# An antibody against a Streptomyces helix-turn-helix regulator

How does an antibody grip a surface where opposite charges sit side by side, next to nonpolar side chains? Every charge it covers loses water and needs a partner, while nonpolar groups call for a matching shape. Our target, a helix-turn-helix transcriptional regulator from Streptomyces, poses this problem.

The target: MEPQRNQDPARVRRKRIEAGLTQIALAAQAGLSTAHMSCIERGERGASPKVLDRLATALDCEIADLMPPLAVPVSGSAA

The starting antibody Fv: VH: QITLKESGPTLVKPTQTLTLTCTVSGFSLADNDVHWIRQPPGKALEWLGVIYKDGEKRYNAAFMSRLTITKDNSKNQVVLTMNNMDPVDTATYYCARDYGDTNSLEYWGQGTLVTVSS VL: DIQMTQSPSSLSASVGDRVTITCKASQDIYQFLAWYQQKPGKAPKLLIYDASTRHTGVPDRFSGSGYGTDFTFTISSLQPEDIATYFCQQVLYPPFTFGQGTKLEIK

In silico complex, binder last:
């Protein structure tokens, strides 16, 4: 049984690449070990709320940007 | 033994600035985050803000224009300052330490009632 | 801001009853919900974190469940000392908002 992930690993990676940061650089800015950062991006560890806040701050984005997308968008059917 | 204790004035006049001090014991402010919460009499808890171990802060936007949280790690003190007090700000004010990385509030101070009235 | 809506606002039950309180978040907060007990004149006490994990020293009769937006807190067999107000809190997105509370009384 795999641990339940909190973050969307692909979204975390995309935001990091968009910010021009390596995993090592992002880990340093977020106060995480490089191993921890790597596990988060591979989906092997769930990021806690505080880790999510640190990542969002370092990436200059919102926590919601790092989370799985909402279910079916209401705008798609009603929009 | 982990403790938090709120201290400061219990009576404040409208328009005055409230300053409350949370004195902590049994843990380091360099390694832990501290939140401020208030509860008007008979009403729901309201989260005010947090100061993180690294000194970063998050404030509830409803109070952001008049709220400041600071700390002094060497004195084991976290300070809440709230400007322009109004009678609706009458509440019990708590400081609390969260549990691990969860933002769930494990250790609470006993609270201090602040009354705002003429 | 995420709104947390508790139901019911108050309830009365007898000793030994199963008590259920619900909490609904205005958006997905995954498992990041805490439950607190507050007795009159006292600070809240953390009972449950991560929706379903009992905090250290919390009796087995207290439990929580849920994921996403809909959460349930249960006291399996109500005891006289459980008279209190119970609050949920979402702990993912600042501001970490509380539910309005559920006042529990014993008949």
């Amino acid at each position: 049984m795999e641990p339940q992930r909190n973050q969307d690993p692909a979204r975390v990676r995309r935001k990091r690449i968009e910010a021009g940061l390596t995993q090592i650089a992002l880990a340093a800015q977020a106060g995480l070990s490089t191993a921890h950062m790597s596990c988060i991006e591979r989906g092997e560890r769930g990021a806690s709320p505080k880790v999510l806040d640190r990542l969002a701050t370092a990436l200059d984005c919102e926590i919601a940007d790092l989370m799985p997308p909402l279910a079916v968008p209401v705008s798609g059917s009603a929009a | 033994q982990i403790t938090l204790k709120e201290s400061g004035p219990t009576l404040v006049k409208p328009t005055q600035t409230l300053t409350l001090t949370c004195t902590v014991s049994g843990f380091s402010l360099a390694d832990n985050d501290v939140h401020w919460i208030r509860q008007p009499p008979g009403k729901a808890l309201e989260w005010l803000g947090v100061i993180y171990k690294d000194g970063e802060k998050r404030y509830n936007a409803a109070f952001m224009s008049r709220l400041t949280i600071t700390k002094d790690n060497s004195k084991n003190q976290v300070v809440l300052t709230m400007n322009n007090m109004d009678p609706v700000d009458t509440a019990t004010y708590y400081c609390a330490r969260d549990y691990g990385d969860t933002n769930s509030l494990e250790y609470w101070g006993q609270g201090t009632l602040v009354t705002v009235s003429s | 801001d995420i709104q947390m809506t508790q139901s019911p606002s108050s309830l009365s039950a007898s000793v030994g009853d199963r008590v259920t309180i619900t909490c609904k978040a205005s958006q997905d907060i995954y498992q990041f919900l805490a439950w607190y007990q507050q007795k009159p004149g006292k600070a809240p006490k953390l009972l449950i974190y991560d929706a379903s994990t009992r905090h250290t020293g919390v009796p087995d009769r207290f439990s929580g469940s849920g994921y996403g937006t809909d959460f349930t807190f249960t006291i399996s067999s109500l005891q006289p000392e459980d008279i209190a107000t119970y609050f949920c809190q979402q702990v993912l997105y600042p501001p970490f908002t509380f539910g309005q509370g559920t006042k529990l009384e014993i008949k």

Every structure and binding effect here is computed rather than measured. Numbering runs sequentially along each chain. Antibody residues carry VH or VL, and unlabelled residues are the target's. Each step builds on the current lead and is compared with it.

## The VL loops around Pro49

We begin in CDR-L3 with VL Leu92Ser, replacing a leucine that rests against Pro49. Predicted affinity decreases sharply. No reliable pose emerges, but serine is plausibly too small and polar here.

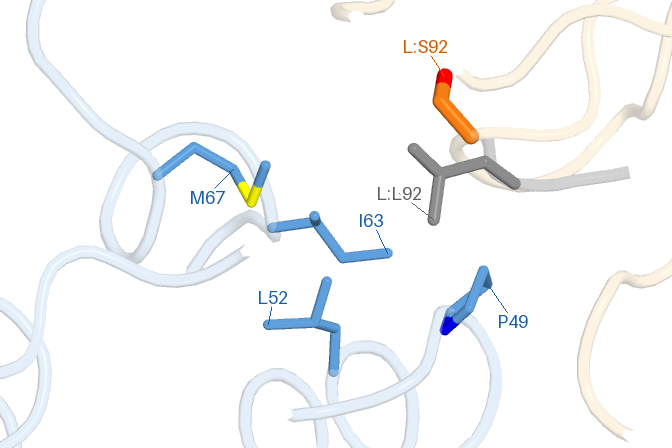
VL Leu92Ser near Pro49 and Ile63, with the old side chain gray, the new one orange and target residues blue. Here and below, any dashes link polar atoms that lie close in one sampled model; the text goes by what most predictions agree on, which may be fewer bonds.

In CDR-L1, VL Phe32Tyr adds a hydroxyl to a ring touching Asn6 and Pro49. This is predicted to be tolerated, and we keep the starting design. Tyrosine retains the packing and hydrogen-bonds to Asn6, while VL Gln31 loses its own bond there, perhaps an even trade.

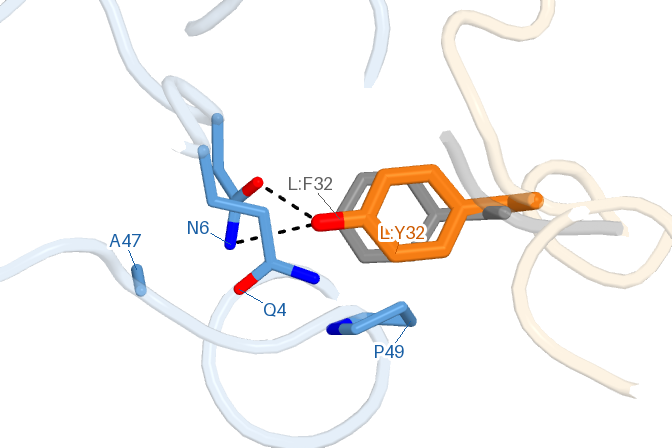
VL Phe32Tyr with Asn6 and Pro49.

## The VH loops and the charged helix

VH Glu56Leu changes a CDR-H2 residue with no lasting target contact. The substitution is predicted to boost binding and gives us a new lead. Leucine only grazes Arg54, but the backbones of VH Gly100 and VH Thr102 now hydrogen-bond to Lys50, so the benefit may be indirect.

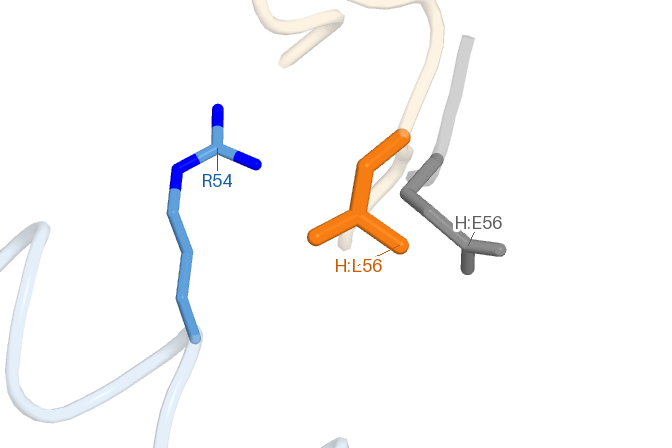
VH Glu56Leu with Arg54.

Next we combine VH Tyr52Arg, VH Asp54Ser and VH Arg58Gly. The tyrosine hydrogen-bonds to Asp53, the aspartate pairs with Arg54, and the arginine holds Asp53 and Thr57. The set is expected to reduce affinity. VH Arg52 forms a salt bridge with Asp53 but approaches the positive Lys50, and the other two positions disengage. The new bridge probably cannot repay those losses.

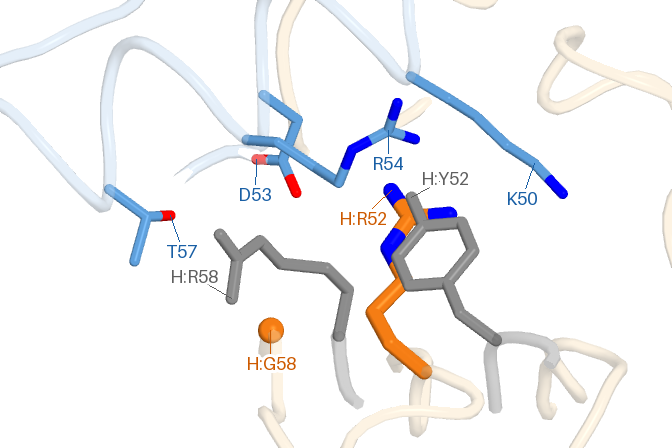
VH Tyr52Arg and VH Arg58Gly with Lys50, Asp53, Arg54 and Thr57.

In CDR-H3, VH Thr102Ser trims a residue whose backbone bonds to Lys50. Predicted affinity holds steady, and threonine stays. Serine just brushes Lys50, suggesting that neither the methyl group nor that bond is decisive.

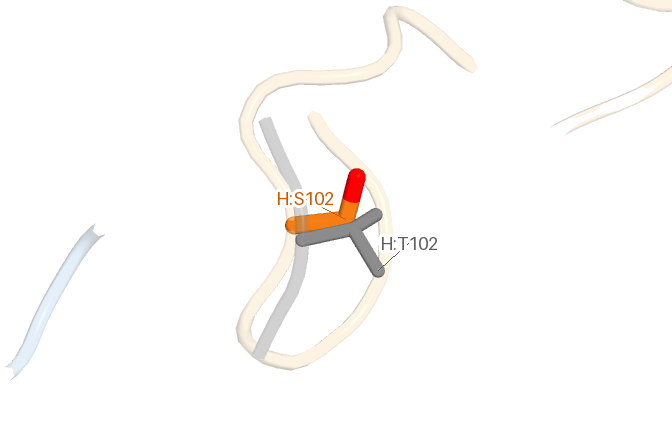
VH Thr102Ser, with no target residue close enough to draw.

## Across the helix, from Pro49 to Thr57

VL Phe32Ile replaces the ring against Asn6 and Pro49 with a branched chain. This is predicted to diminish binding. Isoleucine reaches only Pro49, and VL Leu92 moves from Pro49 to Met67. A broad ring may fill this space better.

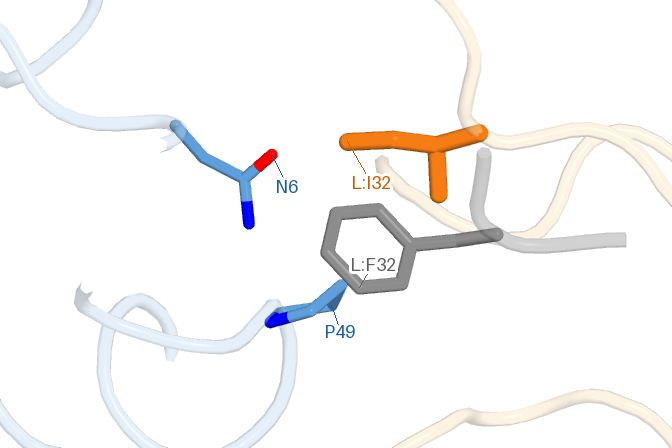
VL Phe32Ile with Asn6 and Pro49.

Now take VH Arg58Asn, VH Asn103Thr and VL Leu92Ile together. The arginine engages Asp53 and Thr57, the asparagine Lys50, and the leucine Pro49. The combination is predicted to be severely damaging. Without a dependable pose, we cannot single out a cause.

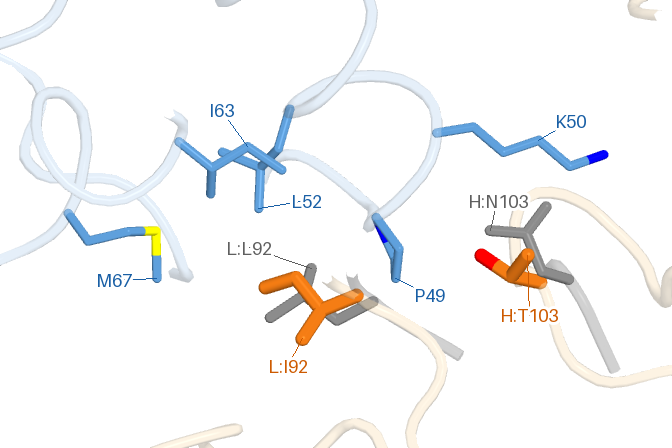
VL Leu92Ile and VH Asn103Thr with Pro49, Lys50 and Ile63.

VH Arg58Glu alone reverses the charge that pairs with Asp53, in a side chain that also bonds to Thr57. Predicted affinity decreases steeply. Glutamate finds no stable partner, and the backbone bonds from VH Gly100 and VH Thr102 to Lys50 disappear. Repulsion from Asp53 is a likely contributor.

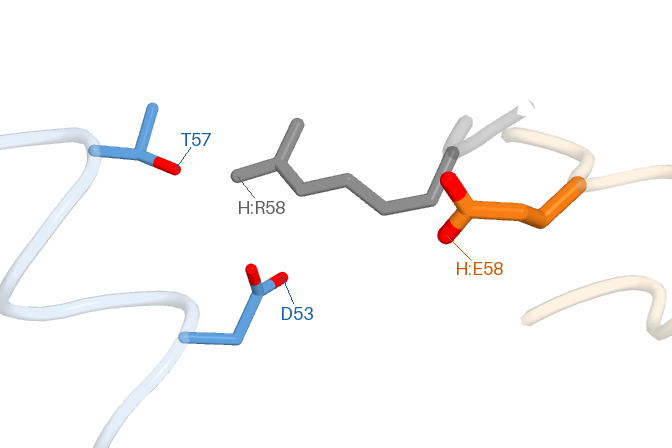
VH Arg58Glu with Asp53 and Thr57.

## CDR-L1 and the surrounding loops

VL Tyr30Asn removes a ring lying on Met67 and Pro68. The change is predicted to be tolerated, though we do not carry it forward. Asparagine skims Asn6 and Met67, and hydrogen bonds to Lys50 and Asn6 vanish elsewhere. The contacts do not explain why this costs so little.

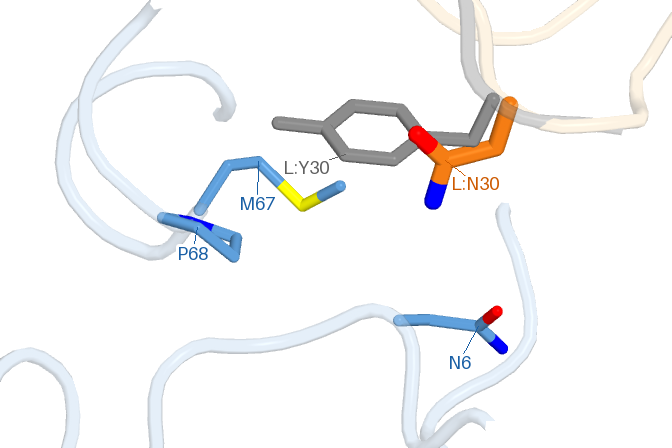
VL Tyr30Asn with Asn6, Met67 and Pro68.

The next step joins VH Tyr52His, VH Asn103His and VL Phe32Leu, at positions touching Asp53, Lys50, and Asn6 with Pro49, respectively. It is expected to reduce affinity greatly. The antibody cannot be placed with confidence, and any of the substitutions could be responsible.

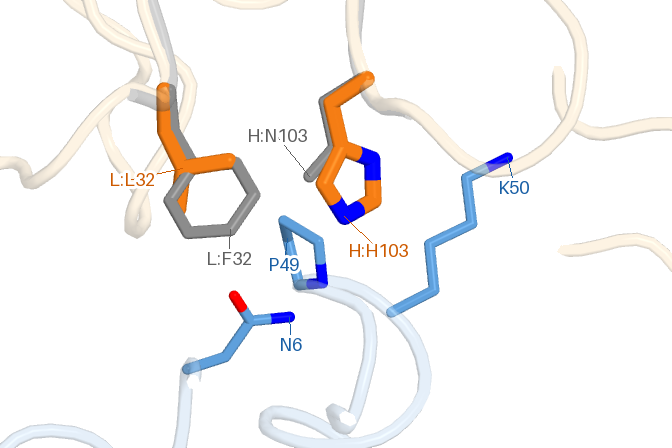
VH Asn103His and VL Phe32Leu, laid onto the earlier pose, with Asn6, Pro49 and Lys50.

Consider VH Asp54Gln, VH Asn103Gln and VL Val91Thr. The aspartate pairs with Arg54, the asparagine lies by Lys50, and the valine lightly contacts Pro49. Together they are predicted to diminish binding markedly. The pose is uncertain, so blaming the lost negative charge is only a guess.

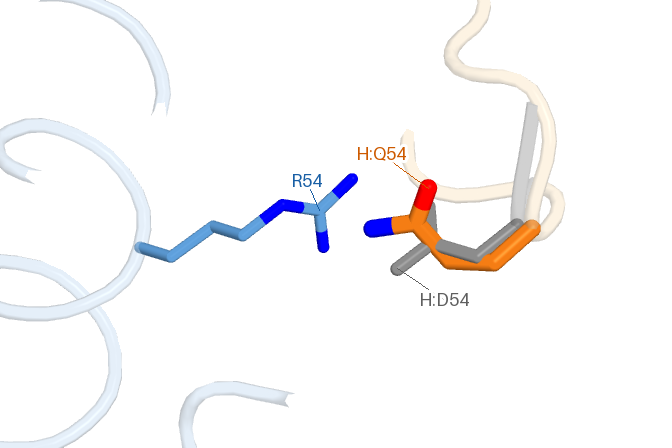
VH Asp54Gln, laid onto the earlier pose, with Arg54.

## The VL loops, from Asp53 to the target's ends

VL Pro94Arg replaces a CDR-L3 proline that hardly reaches Asp53 and Ile63. Predicted affinity increases, and this arginine joins VH Leu56 in the current lead. It forms a salt bridge with Asp53, while VL Asp28 settles against Leu70. A long, positive side chain seems to supply a pairing that proline cannot.

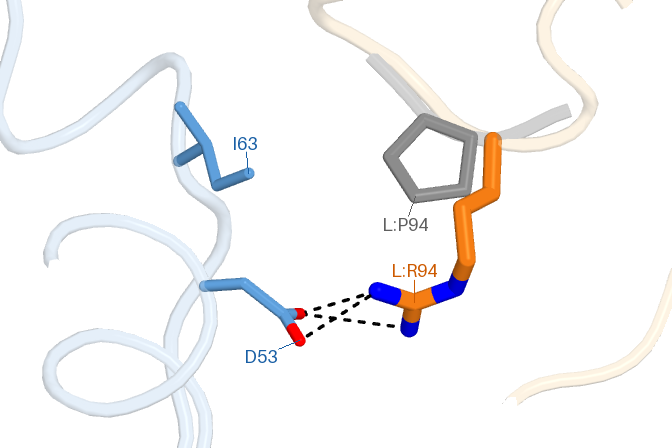
VL Pro94Arg with Asp53 and Ile63.

VL Phe32Trp enlarges the ring on Asn6 and Pro49. Predicted binding is essentially unchanged, so the lead stands. Tryptophan lies against Ser48 and Pro49. Elsewhere a hydrogen bond to Ser48 appears while others to Lys50 and Pro68 go, so gains and losses may cancel.

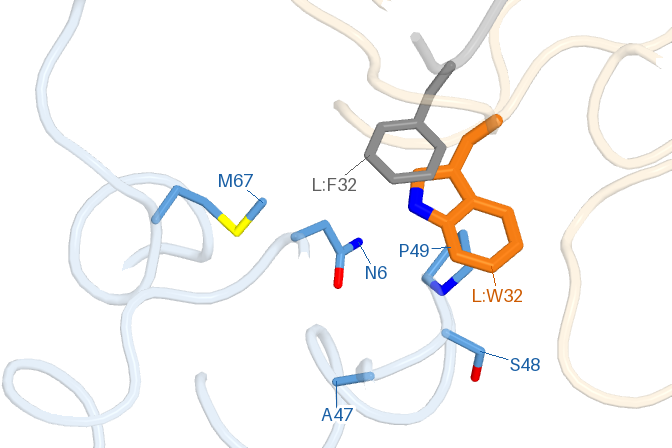
VL Phe32Trp with Asn6, Ser48 and Pro49.

With VL Tyr30Arg, we replace a ring that covers Met67 and Pro68 and now bonds to the Pro68 backbone. This is predicted to be highly damaging. Arginine turns to Arg5 and Asn6, the pose shifts, and VH Arg58 loses its bridge to Asp53. The new polar contacts may draw the antibody into a poorer fit.

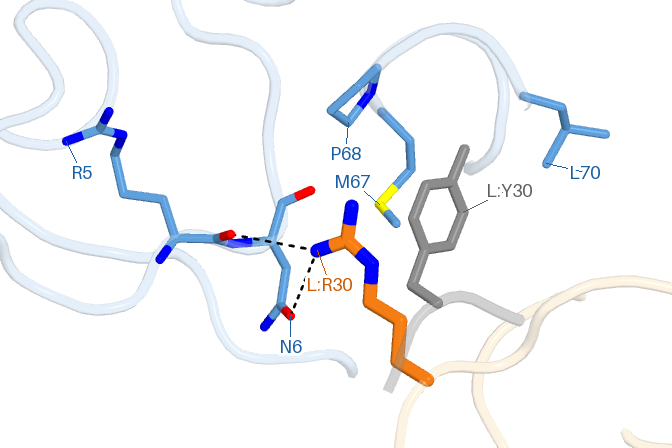
VL Tyr30Arg with Arg5, Asn6, Met67 and Pro68.

## Lys50, Arg54 and the neighbouring surface

VH Asp98Glu lengthens the CDR-H3 acid paired with Lys50. Predicted affinity decreases. The salt bridge survives, and Lys50 gains contacts with VH Asp101 and VH Asn103 but loses its bond to the VH Gly100 backbone. The extra methylene may disturb the geometry, though the contacts leave this open.

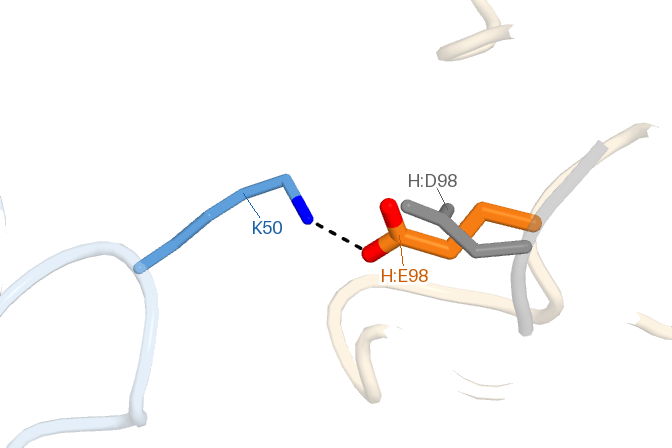
VH Asp98Glu with Lys50.

VL Phe32Ser puts a small polar group in place of the ring on Asn6 and Pro49. It is expected to reduce affinity substantially. Serine scarcely meets Pro49, which again suggests a need for broad packing here.

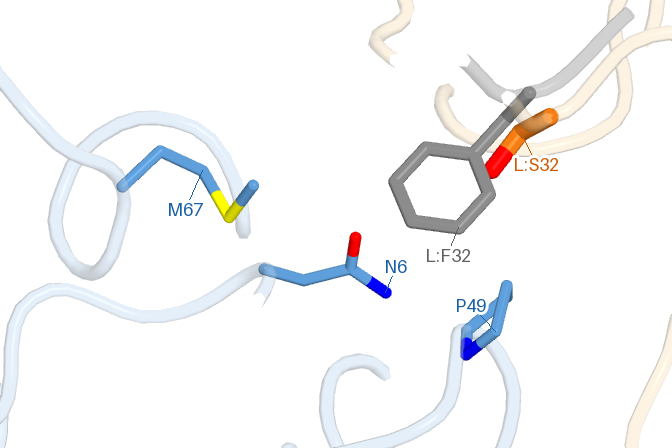
VL Phe32Ser with Asn6, Pro49 and Met67.

Now we combine VH Lys53Arg, VH Asp54Ala and VL Phe32Trp. The lysine has no persistent contact, the aspartate pairs with Arg54, and the phenylalanine touches Asn6 and Pro49. The set is predicted to be advantageous and becomes the current lead.

The pose shifts. Tryptophan spans Asn6, Pro49, Leu52, Ile63 and Met67. VH Arg53 lies against Gly31 and Arg54 despite the nearby positive charges, and VH Ala54 brushes Ala28, Gln29 and Gly31. VH Asp33 switches from Lys50 to Arg54, VH Tyr52 gains packing, and VH Arg58 releases Asp53 and Thr57. Since tryptophan alone is neutral, the gain probably needs at least one of the VH substitutions.

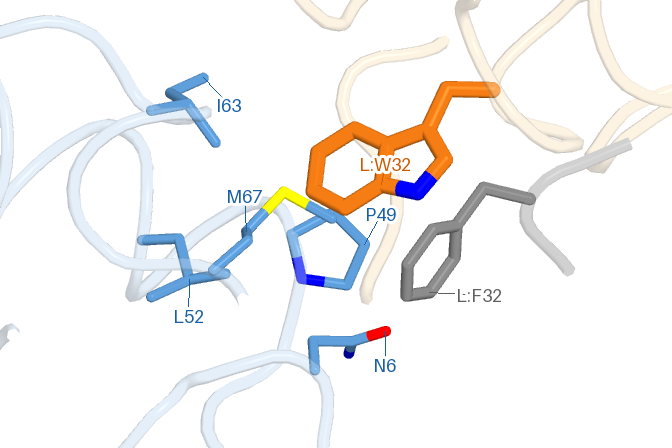
VL Phe32Trp with Asn6, Pro49, Leu52, Ile63 and Met67.

VH Arg53Trp removes the positive charge near Lys50 and Arg54 from a residue resting on Gly31 and Arg54. Predicted affinity decreases sharply. Tryptophan keeps both packing partners, but VH Leu56 loses Gln29 and Ala58, and VH Arg58 trades Glu62 for Asp60. The rigid ring may displace the rest of CDR-H2.

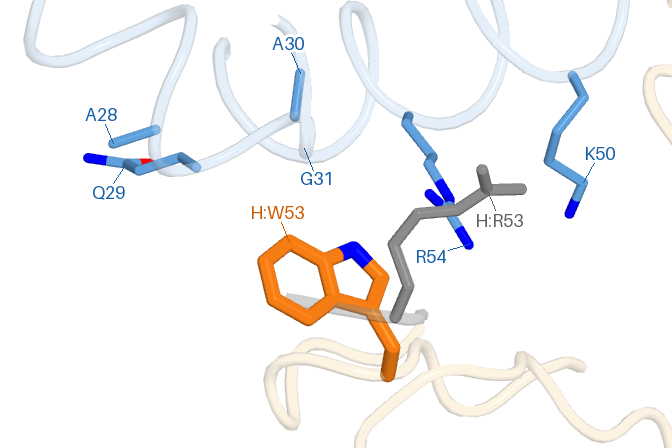
VH Arg53Trp with Gln29, Gly31, Lys50 and Arg54.

## The whole interface

The best design carries VH Lys53Arg, VH Asp54Ala, VH Glu56Leu, VL Phe32Trp and VL Pro94Arg. Its predicted binding is far better than at the start, and its interface is modelled with confidence.

Its sequence: VH: QITLKESGPTLVKPTQTLTLTCTVSGFSLADNDVHWIRQPPGKALEWLGVIYRAGLKRYNAAFMSRLTITKDNSKNQVVLTMNNMDPVDTATYYCARDYGDTNSLEYWGQGTLVTVSS VL: DIQMTQSPSSLSASVGDRVTITCKASQDIYQWLAWYQQKPGKAPKLLIYDASTRHTGVPDRFSGSGYGTDFTFTISSLQPEDIATYFCQQVLYRPFTFGQGTKLEIK

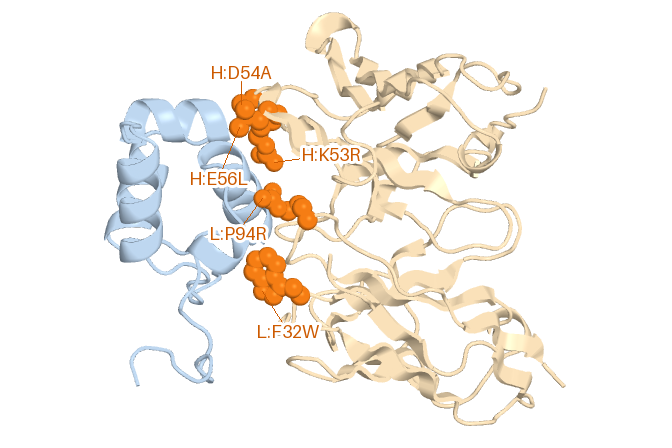
The final complex, with the target pale blue, the antibody pale orange and side chains that differ from the start as orange spheres.

So what does this target want? Along the charged helix, the predictions favor opposite charges with the appropriate reach: a short acid at VH 98 for Lys50, arginine at VL 94 for Asp53 and, in the final pose, VH Asp33 for Arg54. In CDR-H2 they favor leucine at VH 56 and arginines at VH 53 and VH 58, the latter ending up paired with Glu62. VH Tyr52 and VH Asn103 also contact the helix, though neither is tested alone.

Around Pro49 and Ile63, they favor an aromatic ring at VL 32 and leucine at VL 92. They argue against serine at either position, arginine at VL 30, glutamate at VH 58 or VH 98, and tryptophan at VH 53.